# Side-chain swaps in a minibinder against a phage tail assembly protein

The target was a phage tail assembly protein from Enterobacterales.

Target sequence: MNYPANTKVIPLSRPCLMGSIEVTQVEMREPTVRDRILFEKQQGSALEKEMGIITSLCGIEKEDLLLLSAWDYSQMVETMNDFLLLPPAARAAKWKEQKEESGKATLKSASSGTTPASATGAV

Starting binder: MLERFEKIANMFLARLDEMEEEREEEGMSGKEFYEYVMNNIGLAFAAIGAWYKSVMKLPDPEVRRKARKLYRRVMRKMNRYKREYEREVAAS

Here is the predicted structure of the unmutated complex.
């Protein structure tokens, strides 16, 4: 029996300088019961509490988090929700499909301006 | 804000449906089930509550109505599980 992954690497849409180090990805760990306790003890708006837990899960500073694109932040939120709410097998399948789609999309981006249907299945 | 709240709340309800099926298959007591839910998705539950409070401060009443309807679905289930837990703990 294979144990489920307890981290997820999240590639950034562009390099970000965190302190003196340029990063192209962040790695998010799986939340624990301690993280729930920390979330509940935090003060502030829902967004402020969410940022607090994400900084802890990714091992980054809040000021560095604020430098990321809104798209990159949304990917981190999505990954956190996957850890919280998808069973291990389901999230592994989702993440595998995302990785394969990203590879195909990169290869297909060179074709040309077609206007495909907009309502593709977002995850 | 409403989209963020709806996304996590709907994912949470879907996960609860799966956990209820697991409860039936494994024969979990109400005490065991509430512990299972809170140990596994309690952080998501806390986040849903925080987002609900933020959404309910928004000026558009239609947004508040949608959020309240969905939050009530979450709370109906969670309150039922908690009451079952409390009854079993009190009986032991």
């Amino acid at each position: 029996m294979n144990y489920p992954a307890n981290t997820k690497v999240i590639p950034l849409s562009r390099p970000c300088l965190m302190g003196s180090i340029e990063v192209t990805q962040v790695e998010m760990r799986e939340p624990t019961v301690r993280d729930r306790i920390l979330f509940e003890k935090q003060q502030g708006s829902a967004l402020e509490k969410e940022m607090g837990i994400i900084t802890s899960l990714c091992g980054i500073e809040k000021e560095d988090l604020l430098l990321l694109s809104a798209w990159d932040y949304s990917q981190m939120v999505e990954t956190m929700n996957d850890f919280l709410l998808l069973p291990p097998a389901a999230r592994a399948a989702k993440w595998k499909e995302q990785k394969e789609e990203s590879g195909k999309a990169t290869l297909k981006s060179a074709s040309s301006g077609t206007t495909p249907a907009s309502a593709t299945g977002a995850v | 804000m409403l989209e963020r709240f709806e996304k996590i709340a709907n994912m949470f309800l879907a996960r609860l449906d799966e956990m209820e099926e697991e409860r039936e298959e494994e024969g979990m007591s109400g005490k065991e089930f509430y512990e299972y839910v809170m140990n596994n998705i309690g952080l998501a539950f806390a986040a849903i509550g925080a987002w609900y409070k933020s959404v309910m401060k928004l000026p558009d009443p239609e947004v508040r109505r949608k959020a309240r309807k969905l939050y009530r679905r979450v709370m109906r289930k969670m309150n039922r599980y908690k009451r079952e837990y409390e009854r079993e703990v009190a009986a032991s």

Nothing was measured at the bench: every structure and outcome here was a computed prediction.

## 1. M11R+I41T

The starting binder served as the first template. Its M11, on helix 1, lay against target N81, L85 and L86, while its I41, on helix 2, touched target L85. Predicted affinity after the two swaps stood above that of the template.

R11 kept the contact with target N81 and formed a salt bridge to D82, despite the like charge of target K94 nearby. T41 still reached target L85. The new charge pair probably helped, although this variant could not separate the swaps. Both were carried into the new template.

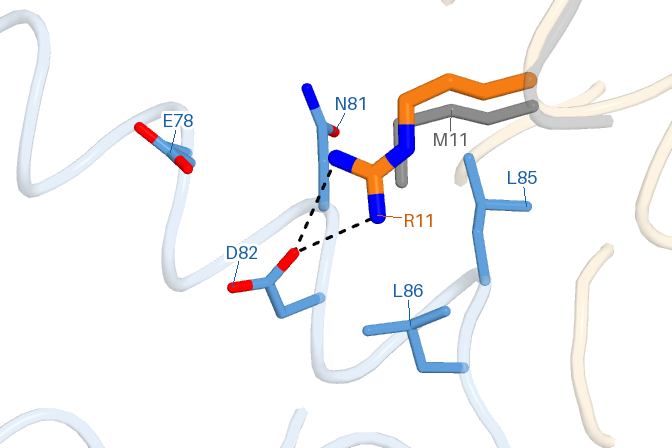
M11R beside target E78, N81, D82, L85 and L86, with the old side chain gray, the new one orange and target residues blue. These views use one predicted model apiece and draw its polar contacts as dashes; the text follows the consensus of the predictions, so the two can differ.

## 2. R15M+A47F

Binder R15 rested on target L85 and P87, and binder A47 on target F39. With R15M+A47F, the modelled complex seemed far more loosely bound, and the template stayed.

M15 retained only target L85. F47 added target E50, I53, M80 and L84, yet binder T41 and A44 lost their contacts. The ring may have wedged helix 2 away from the surface, though losing the arginine could also have mattered.

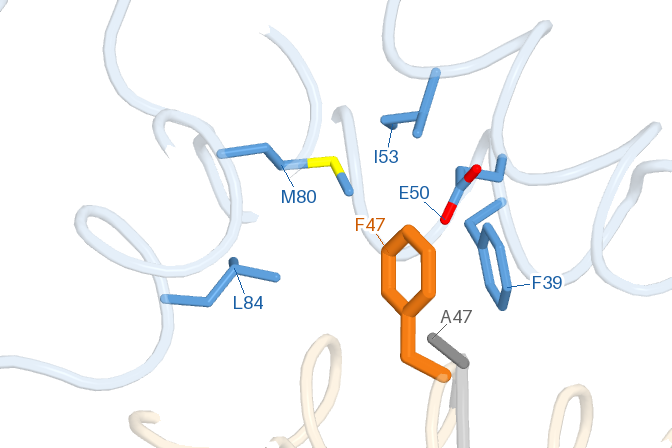
A47F among target F39, E50, I53, M80 and L84.

## 3. R4S

Binder R4, early in helix 1, formed a salt bridge with target E50. In the R4S variant, predicted recognition of the target was much poorer, and the swap was dropped.

Serine made no lasting contact, and binder T41 slipped off target L85. A short, neutral side chain cannot replace that bridge, which presumably anchored this end of the helix.

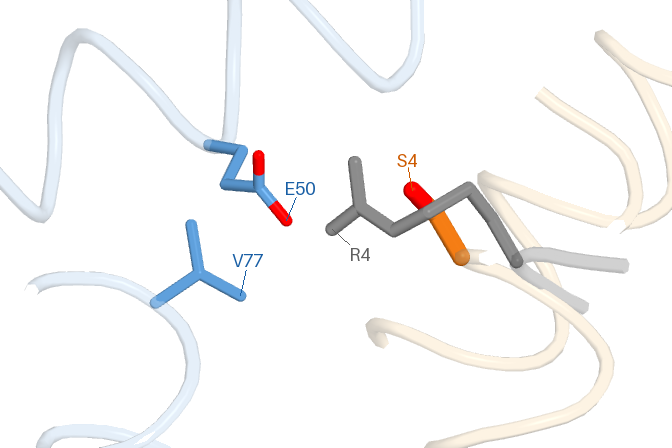
R4S near target E50 and V77.

## 4. K7R+F45L

Neither K7 on binder helix 1 nor F45 on helix 2 touched the target consistently. In terms of predicted binding, K7R+F45L made the binder inferior to the template, which was retained.

R7 gained a salt bridge to target E78, L45 stayed out of the interface, and binder T41 lost target L85. An extra bridge was evidently no guarantee of improvement. Removing the ring might have altered the binder's own packing, but the contacts did not settle the cause.

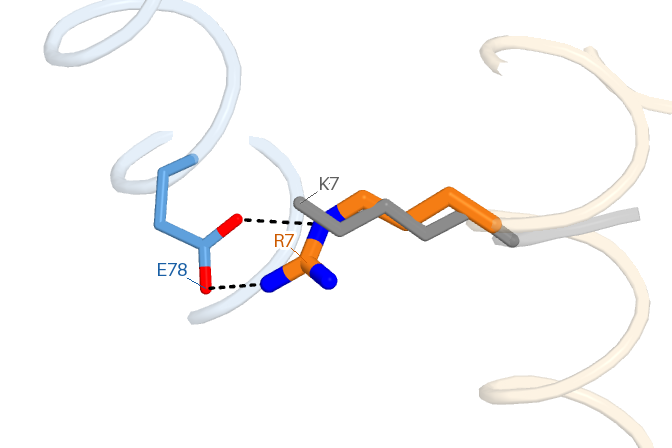
K7R alongside target E78.

## 5. N40M+G42D

On binder helix 2, N40 grazed target L84 and G42 grazed target R36. By the model's reckoning, this variant was a far weaker binder than the template, and it was discarded.

It could not be placed reliably on the target, so its contacts were unreadable. Aspartate near an arginine might look attractive, but perhaps there was room only for glycine; the methionine could equally have been responsible.

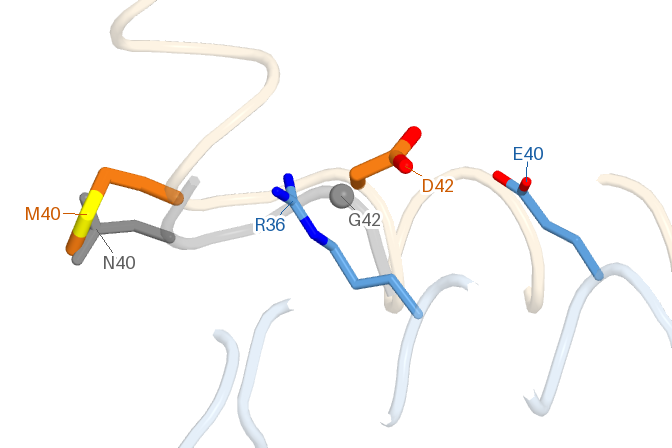
G42D and N40M with target R36 and E40.

## 6. N39D+N40D

Binder N39 and N40 made glancing contact with target V33 and L84, respectively. Computed affinity after these swaps fell below that of the template, so neither was kept.

D39 lost target V33, while D40 still brushed L84. Binder R4 picked up target V77, and binder T41 left target L85. Two adjacent carboxylates may have been poorly suited to these nonpolar neighbours, with no new salt bridge to compensate.

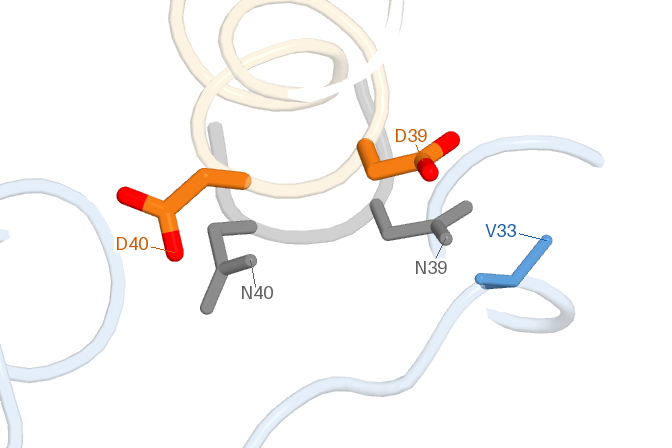
N39D and N40D near target V33.

## 7. F12Y+A47S

Binder F12 skimmed target L85, and binder A47 sat against target F39. With a hydroxyl added at each position, the predicted complex seemed much more loosely bound, and the template stood.

Y12 packed against target L85 and S47 still met target F39, while binder T41 lost its contact. These modest shifts did not explain so large a drop. One possibility was the cost of burying polar groups against a greasy surface.

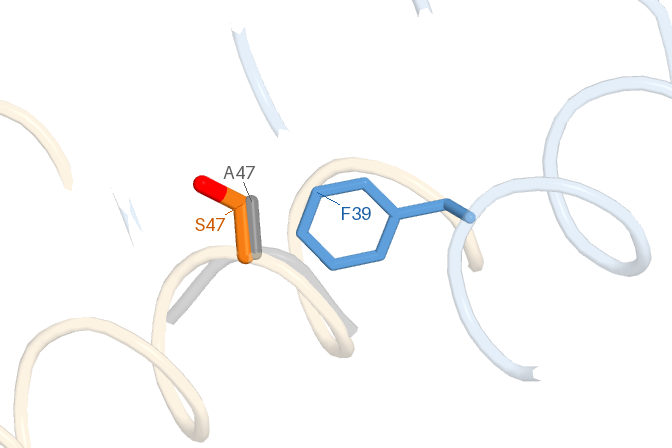
A47S next to target F39.

## 8. L43Y+A46E

On helix 2, binder L43 nestled among target P31, R36, F39 and L84, and binder A46 lay against target F39 and E40. In this variant, modelled recognition of the target was far poorer, and both swaps were abandoned.

No dependable binding arrangement emerged. Tyrosine may have overfilled the leucine's pocket, and glutamate would have brought negative charge close to target E40. Either could have been enough.

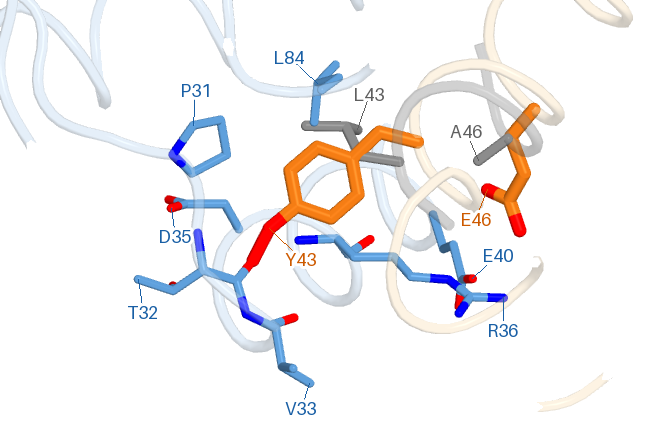
L43Y and A46E with surrounding target residues, including P31, R36, E40 and L84.

## 9. L43V

Here binder L43 alone was changed, in its pocket of target P31, R36, F39 and L84. For binding the target, valine was predicted to leave the binder greatly inferior to the template, which stayed.

The variant's position on the target was uncertain. Valine is hydrophobic too, but it is shorter, branches closer to the backbone and is less comfortable in a helix. The pocket probably depended on leucine's particular reach and shape.

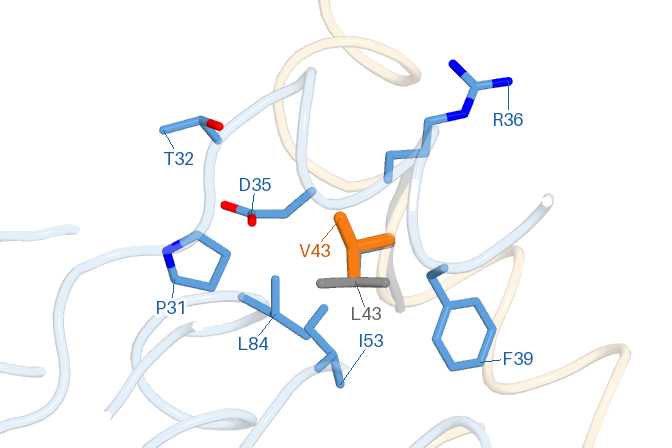
L43V amid target P31, T32, D35, R36, F39, I53 and L84.

## 10. R11Q

Binder R11 touched target N81 and paired with D82, close to target K94. The model rated the R11Q variant a much weaker binder than the template, so arginine remained.

Q11 only brushed target N81 and L85. Going neutral removed any repulsion from target K94 but also the salt bridge, suggesting that the attraction to D82 mattered more.

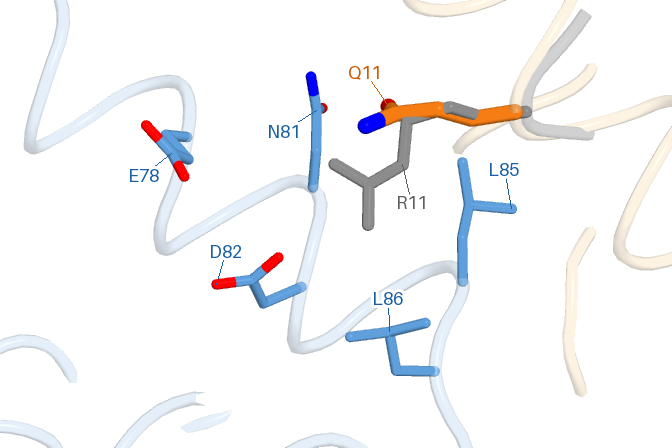
R11Q beside target E78, N81, D82, L85 and L86.

## 11. R4K+R15P

Binder R4 bridged to target E50, while binder R15 lay across target L85 and P87. Expected affinity after R4K+R15P stood far below that of the template, and the pair was rejected.

The prediction gave no trustworthy placement. Lysine preserves charge with less reach, whereas proline removes a backbone hydrogen-bond donor and could have distorted helix 1. Proline was the likelier culprit, though neither swap was tested alone.

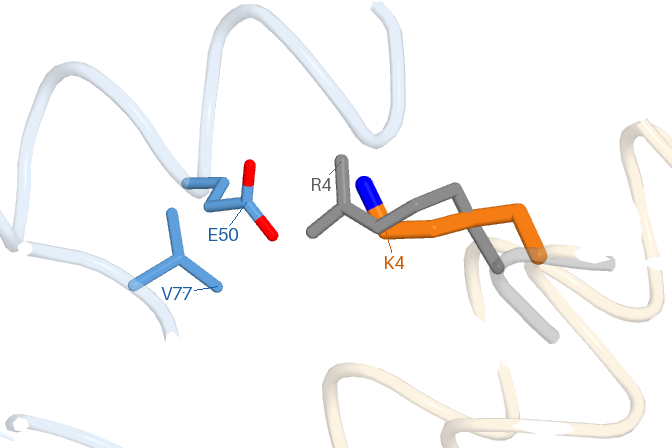
R4K near target E50 and V77.

## 12. I8N+A47L

Binder I8, on helix 1, lightly touched target N81 and L85, and binder A47 met target F39. With these swaps, the computed complex seemed more loosely bound, and the template was unchanged.

N8 hydrogen-bonded to target N81, L47 reached target F39, E50 and M80, and binder W51 gained a hydrogen bond to target E50. These added contacts did not account for the decline. Crowding at binder position 47, or the loss of a hydrophobic side chain at 8, may have outweighed them.

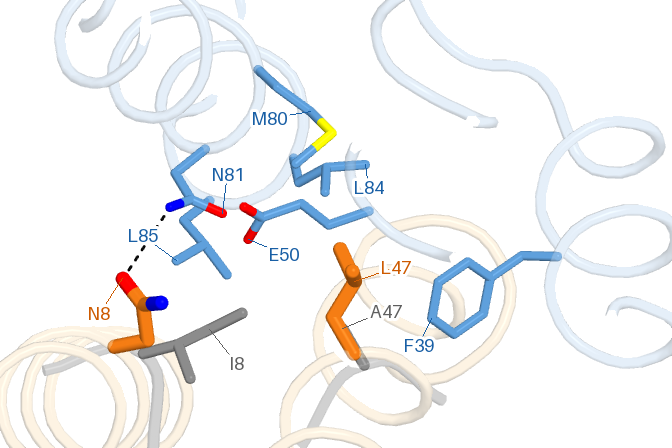
A47L and I8N with target F39, E50, M80, N81, L84 and L85.

## 13. R15Y+N39L

Binder R15 covered target L85 and P87, and binder N39 just reached target V33. In the R15Y+N39L variant, predicted recognition was much poorer, and neither swap went forward.

Both new residues kept those contacts, but binder T41 lost target L85 and binder W51 lost target L47. Losses so far apart on helix 2 suggested a change in how it was seated, which could not be assigned to either swap.

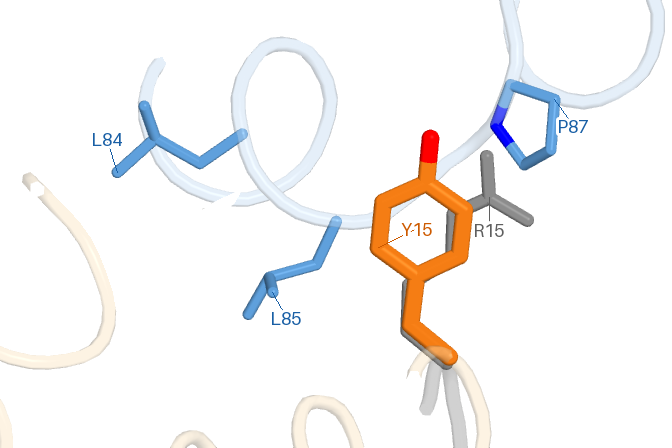
R15Y beside target L84, L85 and P87.

## 14. F12H+R15M

On helix 1, binder F12 made marginal contact with target L85, and binder R15 leaned on target L85 and P87. In modelled binding, F12H+R15M made the binder far inferior to the template, which was kept.

No convincing docked arrangement was found. A more polar ring and the loss of arginine may have weakened the cover over target L85. Every variant replacing R15 fared much worse, although each carried a second swap.

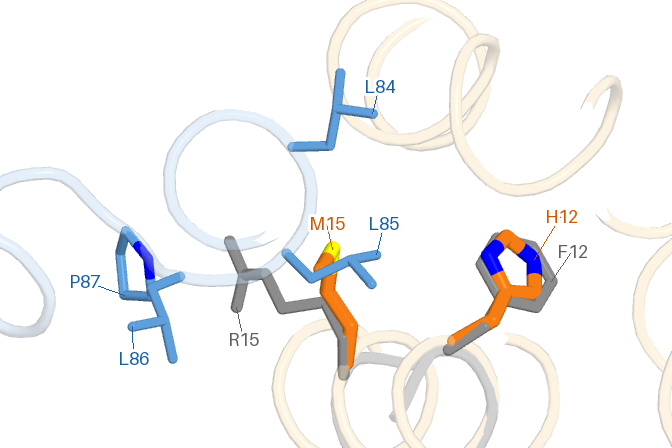
R15M and F12H, laid onto the earlier design's pose, with target L84, L85, L86 and P87.

## 15. Y52F

Binder Y52, on helix 2, had no persistent contact with the target. By the model's reckoning, the Y52F variant was about as good a binder as the template, and it was not adopted.

F52 also stayed clear of the target, so the hydroxyl apparently contributed little to the interface.

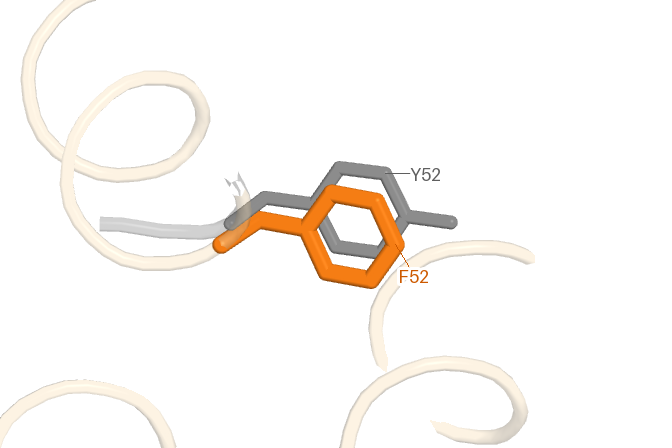
Y52F, with no target residue close enough to be drawn.

## 16. A46L+A50L

Binder A46 faced target F39 and E40; one turn along, binder A50 faced target F39 and the target's own A46. Predicted affinity after the swaps lay far below that of the template, so both alanines stayed.

The binder could no longer be positioned with confidence. The small methyl groups had probably let helix 2 approach target F39 closely, and one or both leucines may have blocked that fit.

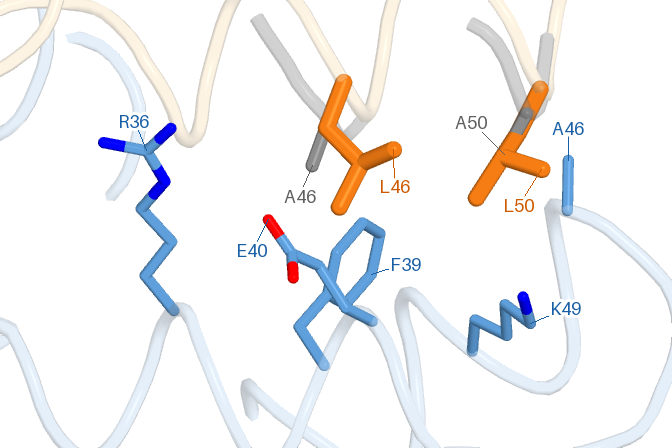
Binder swaps A50L and A46L with target R36, F39, E40, A46 and K49.

## 17. S54D

Binder S54, farther along helix 2, only grazed target A46. With S54D, the modelled complex seemed more tightly bound, and this variant became the template.

D54 packed against target S45 and hydrogen-bonded to the backbone of target A46. Here a target loop ran into a helix, and the exposed backbone amides at the start of a helix are natural partners for a carboxylate. That likely explained the gain.

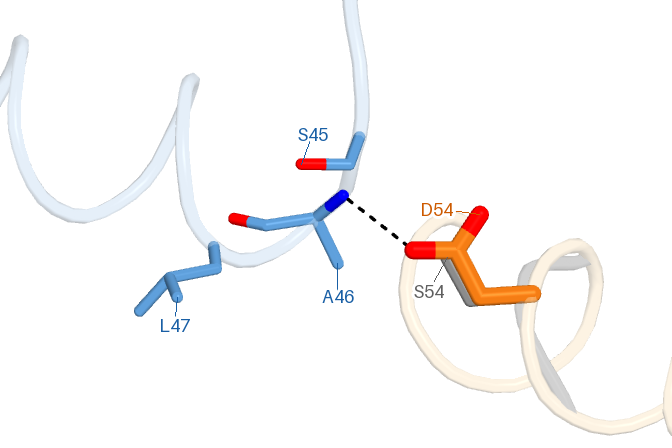
S54D beside target S45, A46 and L47.

## The final design and what the target wanted

The best design carried M11R+I41T+S54D. It was predicted to bind far better than the starting binder, with a confidently modelled interface.

Final binder: MLERFEKIANRFLARLDEMEEEREEEGMSGKEFYEYVMNNTGLAFAAIGAWYKDVMKLPDPEVRRKARKLYRRVMRKMNRYKREYEREVAAS

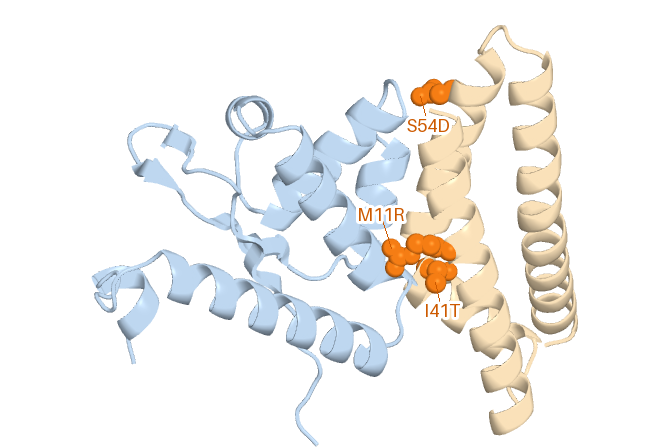
The whole final complex, with the target pale blue, the binder pale orange and side chains that differ from the start as orange spheres.

The predictions favored a close-fitting hydrophobic centre flanked by polar anchors. On binder helix 1, that meant arginines at 4 and 11 to pair with target E50 and D82. On helix 2, it meant leucine at 43 for the pocket between target P31, R36, F39 and L84, and aspartate at 54 for the backbone of target A46. Single swaps supported all four choices.

Paired swaps argued less directly for keeping binder alanines 46, 47 and 50 against target F39, and binder F12 and R15 over the target's L85 and P87 patch. Binder M38, T41, A44 and W51 completed the interface, though their separate contributions were untested.

The predictions disfavored neutralizing the arginine anchors, shortening binder L43, and variants that put bulk or polarity on the alanine face or proline in helix 1. Extra contacts alone were a poor guide, since several variants gained them and were still predicted to bind more weakly.